Side-chain replacements in a nanobody designed against a bacterial thioredoxin

The target is thioredoxin from a Delongbacteria bacterium, possibly one domain of a longer protein. The site combines β-strand residues, many of them nonpolar, with neighbouring loops and helices.

Target sequence: MGALHVSDKDFNKEVIKSDIPVLVDCWAEWCGPCRMVGPVIDKLADEYKGKFKITKLDVDHNRETATKYQIQSIPTMMIFVKGEVVDGFIGAHPEASIRAKLDKYIK

Starting nanobody (VHH): QVQLVQSGGGLVQAGGSLRLSCAASVRISDIFVMGWYRQAPGKQRELVADILFIGIATYADSGKGRFTISRDNAKNTVYLQMNRLKPEDTAVYYCHAKENRDDRNGAWGQGTQVTVSS

Predicted structure:
Amino acid sequence: MGALHVSDKDFNKEVIKSDIPVLVDCWAEWCGPCRMVGPVIDKLADEYKGKFKITKLDVDHNRETATKYQIQSIPTMMIFVKGEVVDGFIGAHPEASIRAKLDKYIK
Amino acid sequence: QVQLVQSGGGLVQAGGSLRLSCAASVRISDIFVMGWYRQAPGKQRELVADILFIGIATYADSGKGRFTISRDNAKNTVYLQMNRLKPEDTAVYYCHAKENRDDRNGAWGQGTQVTVSS
């Protein structure tokens, strides 16, 4: 239930090698806007199950991945297709805006 | 529709520096990638540098080590700092923005002439 939490150890398996598009929500506990959007992300994870893999990455505890993608502002959303970042945005956005981005990558 | 307005450019002696600016009509934090292309007379338009919304920059070999792309989200502006300019850098420089990686209808700036004299 809710978004899959990914880590430095499983990022390649869960995100890069995914057969379906992946959203990565980069967040941290201290981030107020991240906490506000988190429930929306969890809702979308349940709704898009099987069509879009919705994940969360805690940047405080996964510094290798955060450094690789140069995450300097949170929340940051990245959309991966076939292991490559193809879309994304910085900051908390309304659910409708997030949906519009996800829907572009579903068959 | 994203509109891009360029500034900077002009004539400079070899070895000199110029800074190009590209201001966007929307928040650049919402634009997947912005960058600079150039076109010299008789040549195809080529990538010079681009920068993703997350700050990762890519540089063409021709300017690597001499050129730096940067962004200022507060000013909705992307900059290309060009140092140690050579006559072969003479071209029209175009700013470009794509809403996502596969956006085929990206926005272009009006172009600015850069001329490097020996």

Every structure and every effect on binding described here is a computational prediction, not an experimental measurement. Numbering runs sequentially along each chain and follows no antibody scheme.

In the starting model, the binder's three loops lie along the target's strand from Glu84 to Ile90. Phe32 in CDR1 covers target Val85, Val86 and Asp87. In CDR2, Phe53 rests on target Asp87 through Ile90, Ile54 meets target Tyr69, and Ile56 meets Tyr69 and Gln70. In CDR3, Asn100 touches target Asp87, while Arg101 forms a salt bridge with target Glu84 and a main-chain hydrogen bond with Val86. All replacements are in the binder, and each trial is built on and compared with the template, meaning the best design so far.

Trial 1 puts arginine in place of Phe32, valine in place of Ile54 and aspartate in place of Arg101, and ranks far worse. No reliable pose emerges, so the new contacts are unknown. Aspartate would face target Glu84 with a like charge, and arginine would bring charge to a valine patch, but the blame cannot be apportioned.

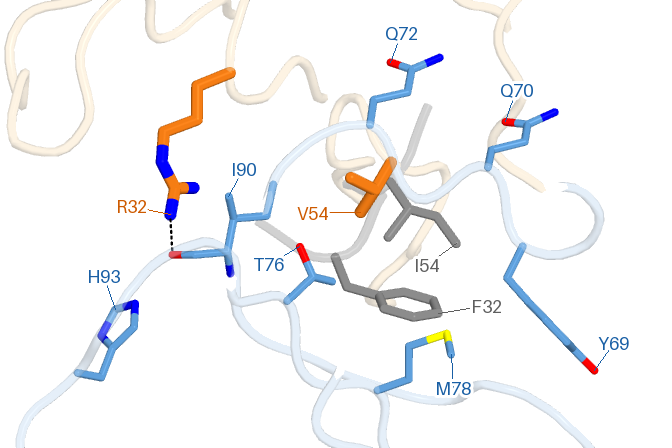
Valine in place of Ile54 and arginine in place of Phe32, with old side chains gray, new ones orange, and target residues including Tyr69, Met78 and Ile90 blue. Here and below, any dashes link polar atoms that lie close in one sampled model; the text counts only contacts that most of the models share.

Trial 2, with methionine in place of Phe32, is predicted to bind far more weakly. The ring lies on target Val85 through Asp87 in the template, and without it the binder cannot be placed with confidence. Methionine is also nonpolar, which suggests that shape and rigidity matter here too.

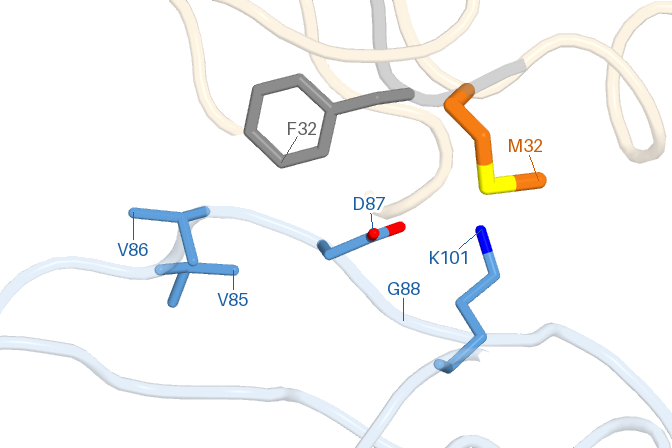
Methionine in place of Phe32, with target Val85 through Gly88.

In trial 3, tyrosine goes in place of Phe32 and lysine in place of Arg101, and the predicted effect is strongly negative. Both are conservative, yet the model finds no dependable arrangement. Lysine could still pair with target Glu84, so one suspects that the tyrosine hydroxyl fits poorly against the strand, though this trial does not separate the two.

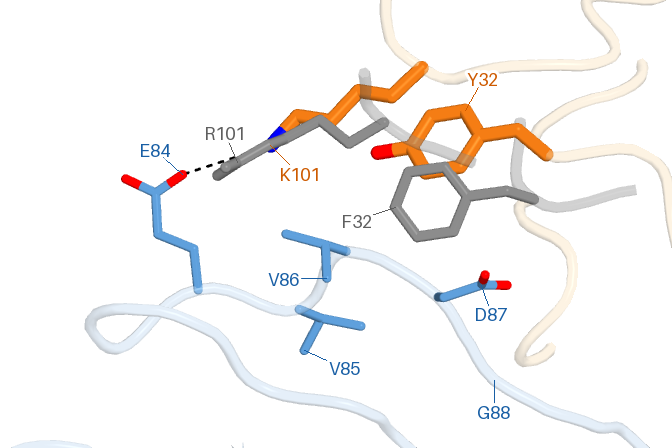
Lysine in place of Arg101 and tyrosine in place of Phe32, with target Glu84 through Gly88.

Trial 4 combines glutamine in place of Ile54, isoleucine in place of Asn100 and valine in place of Arg101; the modelled interface deteriorates severely. There is no trustworthy pose to inspect. Valine cannot keep the salt bridge to target Glu84, and glutamine offers target Tyr69 a more polar partner, either of which may contribute.

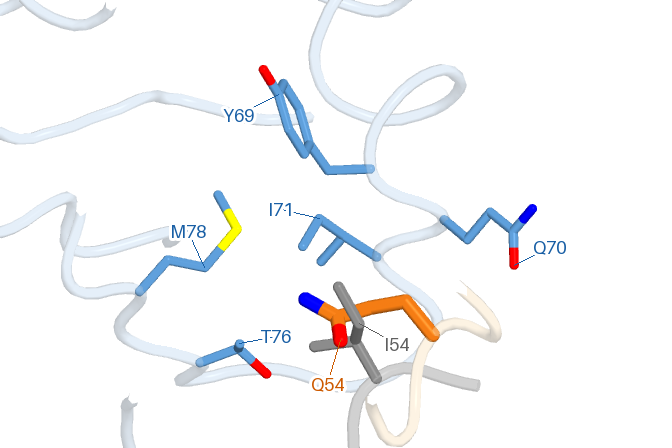
Glutamine in place of Ile54, with target Tyr69, Gln70 and Met78.

With glutamine in place of Phe32, trial 5 ranks far worse. The binding geometry becomes uncertain, plausibly because a flexible amide cannot cover target Val85 and Val86 as a flat hydrocarbon ring does.

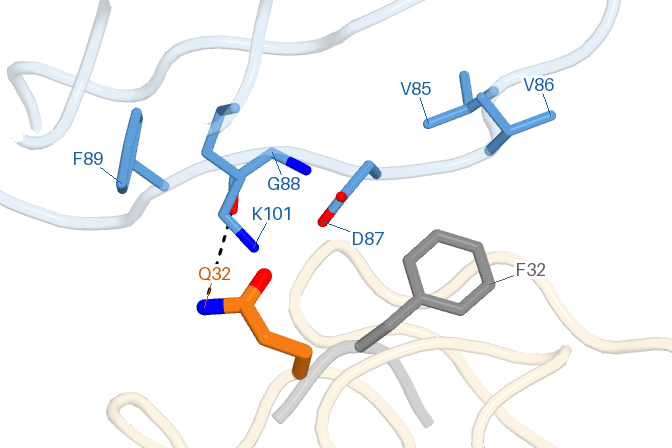
Glutamine in place of Phe32, with target Val85 through Phe89.

Trial 6 places leucine in place of Asn100 and is predicted to bind much worse. The asparagine sits against target Asp87, whereas the variant has no settled pose. The two side chains are similar in size, so the likely cost is a nonpolar group beside a carboxylate.

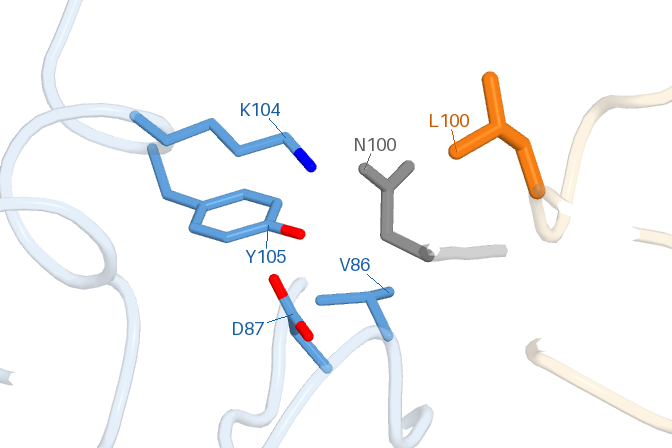
Leucine in place of Asn100, with target Val86, Asp87, Lys104 and Tyr105.

Trial 7 has leucine in place of Ser29, tryptophan in place of Phe32 and lysine in place of Glu99, and the predicted effect is large and negative. In the template, Ser29 only grazes target Phe89 and Ile90, and Glu99 grazes target Asp87 and Lys101. Extra bulk in CDR1 or a positive charge near that lysine could be responsible, but no credible complex is available to decide.

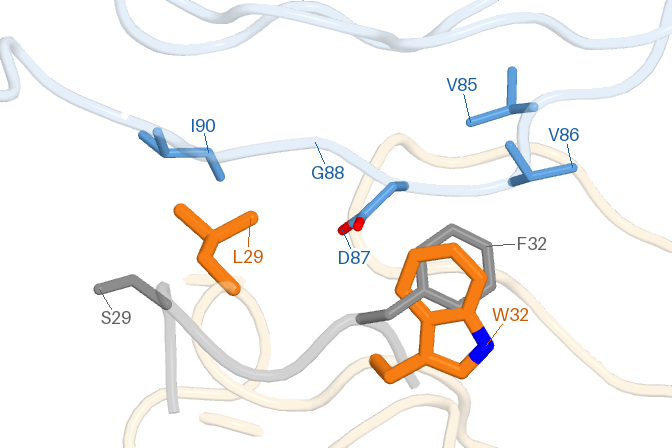
Tryptophan in place of Phe32 and leucine in place of Ser29, with target Val85 through Gly88 and Ile90.

Trial 8, with isoleucine in place of Phe53, is predicted to bind more tightly and becomes the template. Where the ring spans target Asp87 through Ile90, isoleucine reaches only Asp87. The binder shifts, however, and its Ile54 leaves target Tyr69 for Met78, Val85 and Gly88. This new nonpolar packing may outweigh the losses, which include binder Asn100's contact with target Asp87 and binder Arg101's main-chain bond to Val86.

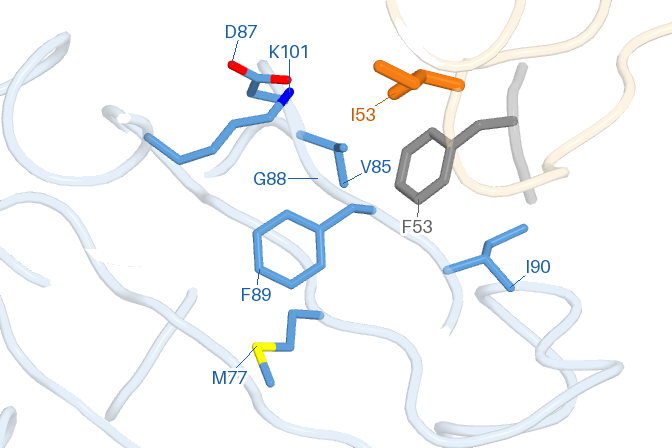
Isoleucine in place of Phe53, with target Val85 and Asp87 through Ile90.

Trial 9 puts arginine in place of Gly55 and lysine in place of Arg101; it ranks better, and both are carried forward. Lysine preserves the salt bridge to target Glu84 and the contact with Val86. The new arginine merely brushes target Gln70, Ser73 and Ile90, where glycine brushes Gln70 alone. Binder Asn100 gains a hydrogen bond to target Lys104, which may help, but neither replacement can take sole credit.

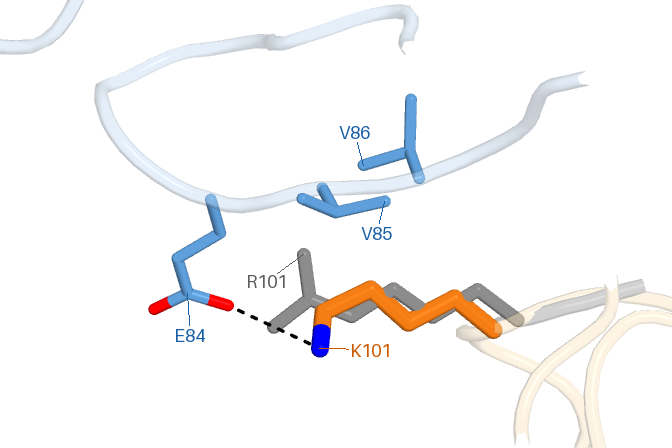
Lysine in place of Arg101, with target Glu84, Val85 and Val86.

In trial 10, with leucine in place of Ile54 and phenylalanine in place of Ala57, the modelled interface deteriorates sharply. The template now has Ile54 nestled against target Thr76, Met78, Gly88 and Phe89, and the backbone of Ala57 hydrogen-bonded to target Gln70. The variant cannot be positioned reliably; altered branching or the added ring might spoil that fit.

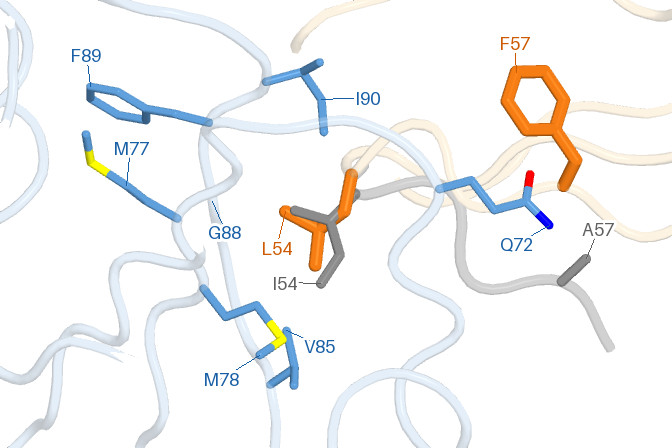
Leucine in place of Ile54 and phenylalanine in place of Ala57, with target Gln72, Met78, Gly88 and Phe89.

Trial 11 carries phenylalanine in place of Ile53 and lysine in place of Ile56, and is predicted to bind far more weakly. No convincing pose remains. Since the starting design accommodates Phe53, suspicion falls on the lysine, which puts a charge where isoleucine lies against target Tyr69 and Gln70.

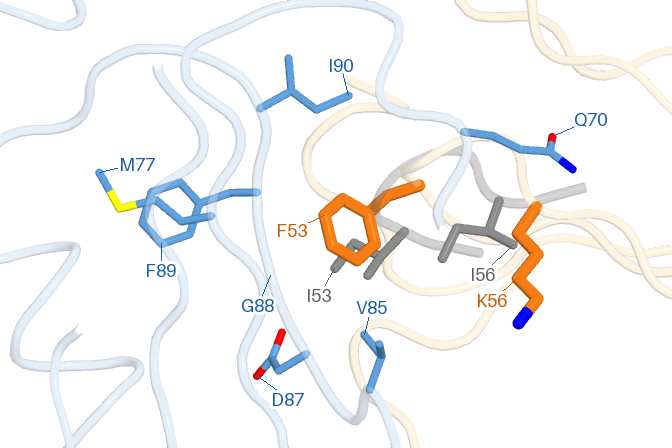
Phenylalanine in place of Ile53 and lysine in place of Ile56, with target Gln70 and Asp87 through Ile90.

Trial 12 brings phenylalanine in place of Arg55, aspartate in place of Ile56 and asparagine in place of Ala57, and ranks far worse. Its contacts cannot be established. Losing the nonpolar partner of target Tyr69 and Gln70 is again a reasonable explanation, though the flanking replacements could matter as much.

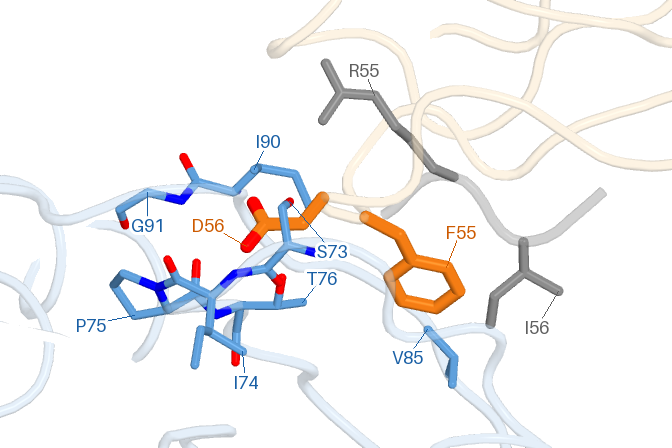
Phenylalanine in place of Arg55 and aspartate in place of Ile56, laid onto the template's pose, with target Ser73 through Thr76 and Ile90.

Trial 13 has phenylalanine in place of Ile53, glycine in place of Arg55 and tyrosine in place of Asp102; it ranks about the same, and the template stays. Phe53 again spans target Asp87 through Ile90, and Tyr102 reaches target Val86 and Tyr105, where aspartate has no lasting contact. As the pose shifts, binder Lys101 gains the main-chain bond to target Val86, while binder Ile54 trades target Thr76, Met78 and Gly88 for Tyr69. Glycine also gives up light contacts with target Ser73 and Ile90, so gains and losses perhaps cancel.

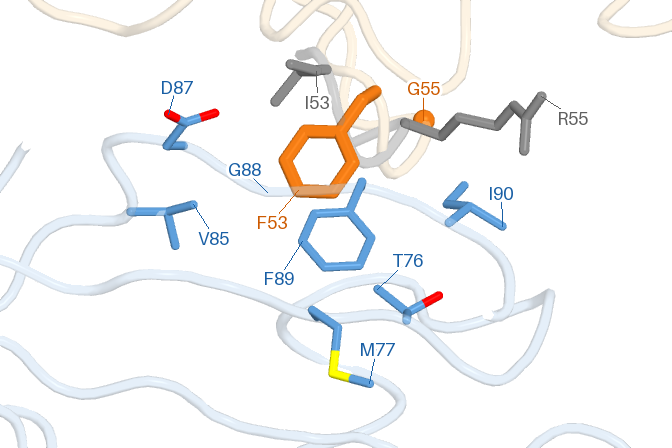
Phenylalanine in place of Ile53 and glycine in place of Arg55, with target Thr76 and Asp87 through Ile90.

Trial 14 has glycine in place of Ser29, phenylalanine in place of Ile53 and tyrosine in place of Asp102; the modelled interface improves, and this becomes the template. Ser29 has no steady partner beforehand, but in the shifted pose Gly29 makes a main-chain hydrogen bond with target Ile90. Nearby, binder Arg27 bonds to the backbone of that same isoleucine, and binder Asp30 to target His93. Phe53 covers target Met78, Val85 and Asp87 through Ile90, and Tyr102 lies on target Val86 and Tyr105. Binder Ile54 exchanges target Thr76 and Gly88 for Tyr69, and Ala57 loses its bond to target Gln70. Only Gly29 and Arg55 distinguish this design from trial 13, which points to one or both.

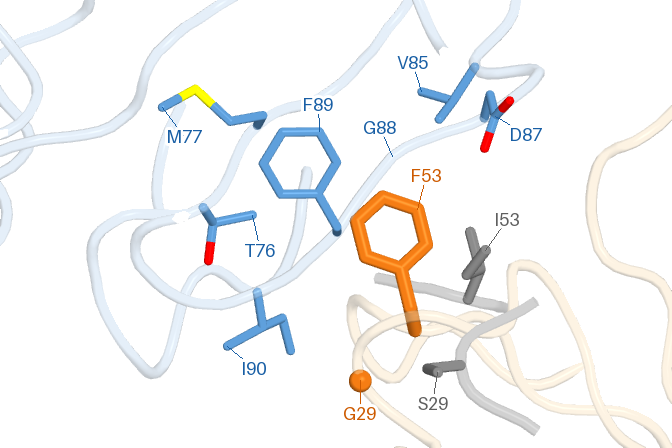
Phenylalanine in place of Ile53 and glycine in place of Ser29, with target Val85 and Asp87 through Ile90.

Trial 15, with tyrosine in place of Asp30 and glutamine in place of Arg55, is predicted to bind worse. Tyrosine gives up the hydrogen bond to target His93 but lies against His93, Ser97 and Lys101 of the target, with new hydrogen bonds to the serine and lysine. Glutamine loses the packing and hydrogen bond that Arg55 now has with target Gln72, and binder Arg27 lets go of target Ile90. The added contacts apparently fail to repay these losses.

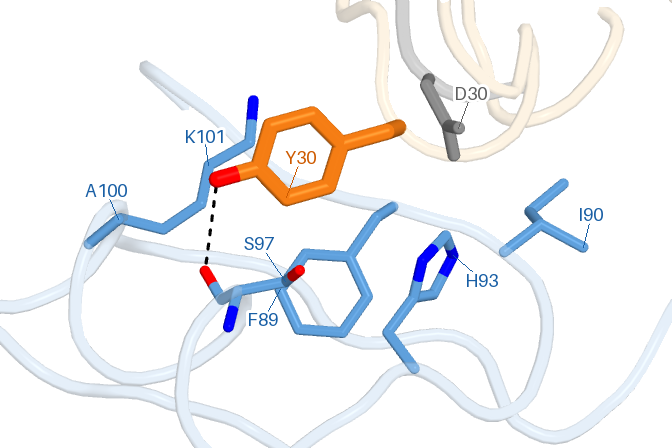
Tyrosine in place of Asp30, with target His93, Ser97 and Lys101.

For trial 16, arginine goes in place of Gly29, tyrosine in place of Ile56 and lysine in place of Asn100, and the predicted effect is strongly negative. These positions meet target Ile90, Tyr69 and Asp87 respectively, and each receives a larger side chain. Crowding is plausible, but the model gives no secure pose to confirm it.

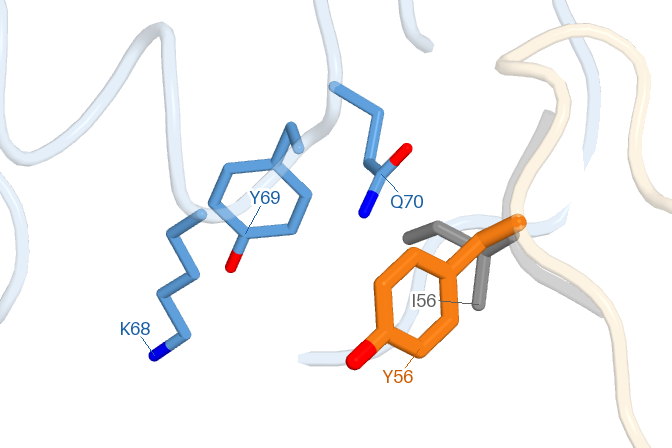
Tyrosine in place of Ile56, laid onto the template's pose, with target Lys68, Tyr69 and Gln70.

Trial 17 puts serine in place of Gly29 and is predicted to bind more weakly. Serine only skims target Phe89 and Ile90, the bonds from binder positions 27 and 29 to the Ile90 backbone disappear, and binder Phe53 loses target Met78. This isolates a contribution from glycine, probably because its small size and backbone freedom let CDR1 approach the strand.

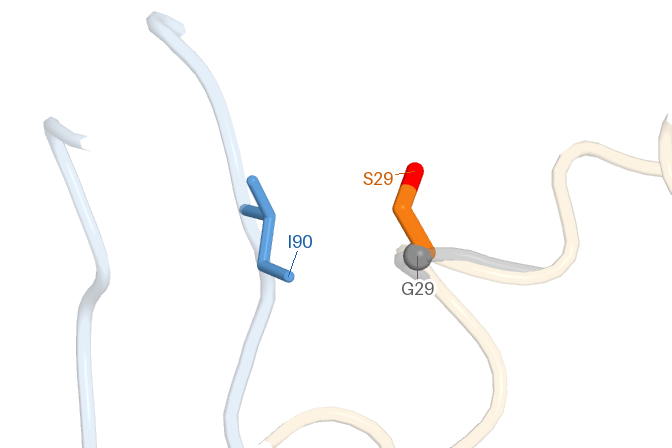
Serine in place of Gly29, with target Ile90.

Trial 18 combines alanine in place of Gly29, valine in place of Phe53 and arginine in place of Ile56, and ranks far worse. The binder shifts, and CDR1 loses its hydrogen bonds to target Ile90 and His93. Valine reaches only target Asp87 and Gly88. Arginine keeps contact with target Tyr69 and Gln70 and adds a bond to the Lys68 backbone, so the damage seems more likely to come from positions 29 and 53.

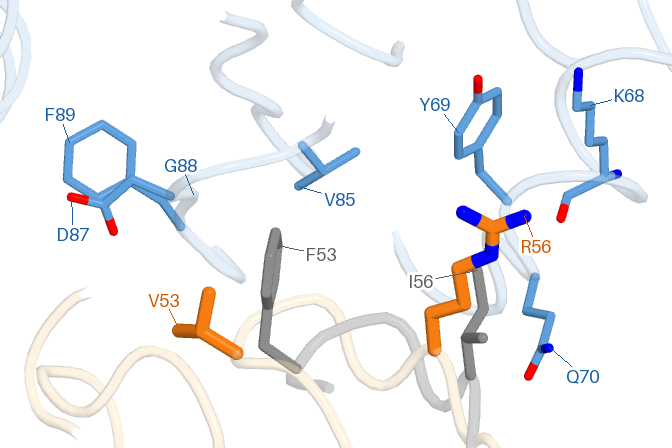
Valine in place of Phe53 and arginine in place of Ile56, with target Lys68 through Gln70, Asp87 and Gly88.

In trial 19, with methionine in place of Phe32, lysine in place of Asn100 and arginine in place of Lys101, the modelled interface deteriorates greatly. No reliable placement along target Glu84 through Asp87 survives. Arg101 is accommodated in the starting design, whereas Met32 alone is damaging in trial 2, making it the leading suspect.

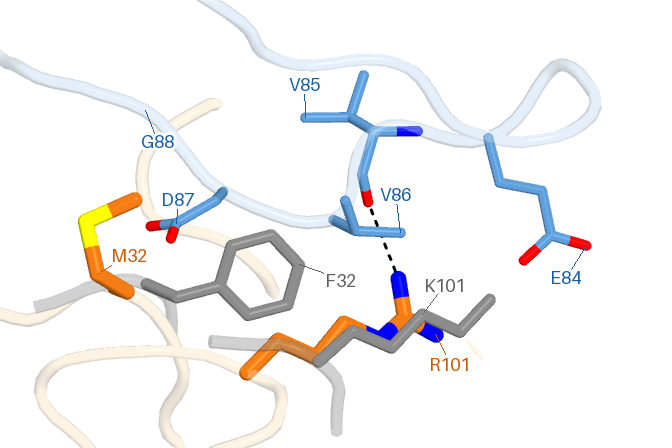
Arginine in place of Lys101 and methionine in place of Phe32, with target Glu84 through Gly88.

The best design overall is that of trial 14, which ranks far better than the start and has a confidently predicted interface. It carries glycine in place of Ser29, arginine in place of Gly55, lysine in place of Arg101 and tyrosine in place of Asp102, with position 53 back at phenylalanine.

Final sequence: QVQLVQSGGGLVQAGGSLRLSCAASVRIGDIFVMGWYRQAPGKQRELVADILFIRIATYADSGKGRFTISRDNAKNTVYLQMNRLKPEDTAVYYCHAKENKYDRNGAWGQGTQVTVSS

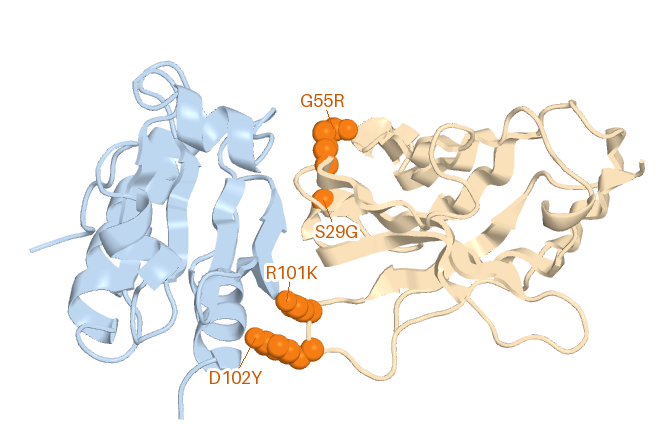
The whole final complex, with the target pale blue, the binder pale orange and side chains that differ from the start as orange spheres.

The predictions favor a binder that covers the target's Glu84 to Ile90 strand with nonpolar side chains and hydrogen-bonds to its backbone at Val86 and Ile90. On the binder, Phe32 is central: every variant without it ranks far worse, although only methionine and glutamine are tested alone. Position 53 depends on context, with isoleucine preferred in the starting background and phenylalanine covering the strand broadly alongside Gly29. Ile54 and Ile56 supply nonpolar packing around target Met78 and Tyr69, though neither is varied on its own.

Around that core, the models favor glycine at binder position 29, with Arg27 and Asp30 free to bond to target Ile90 and His93. They also favor a small polar residue at 100 beside target Asp87 and a positive charge at 101 facing target Glu84. Binder Arg55 against target Gln72 and binder Tyr102 against target Val86 and Tyr105 belong to the best combination, without separate evidence for either. The things to avoid are replacing Phe32, adding a side chain at 29, putting a greasy residue at 100 and, more tentatively, removing the charge at 101 or introducing one at 56.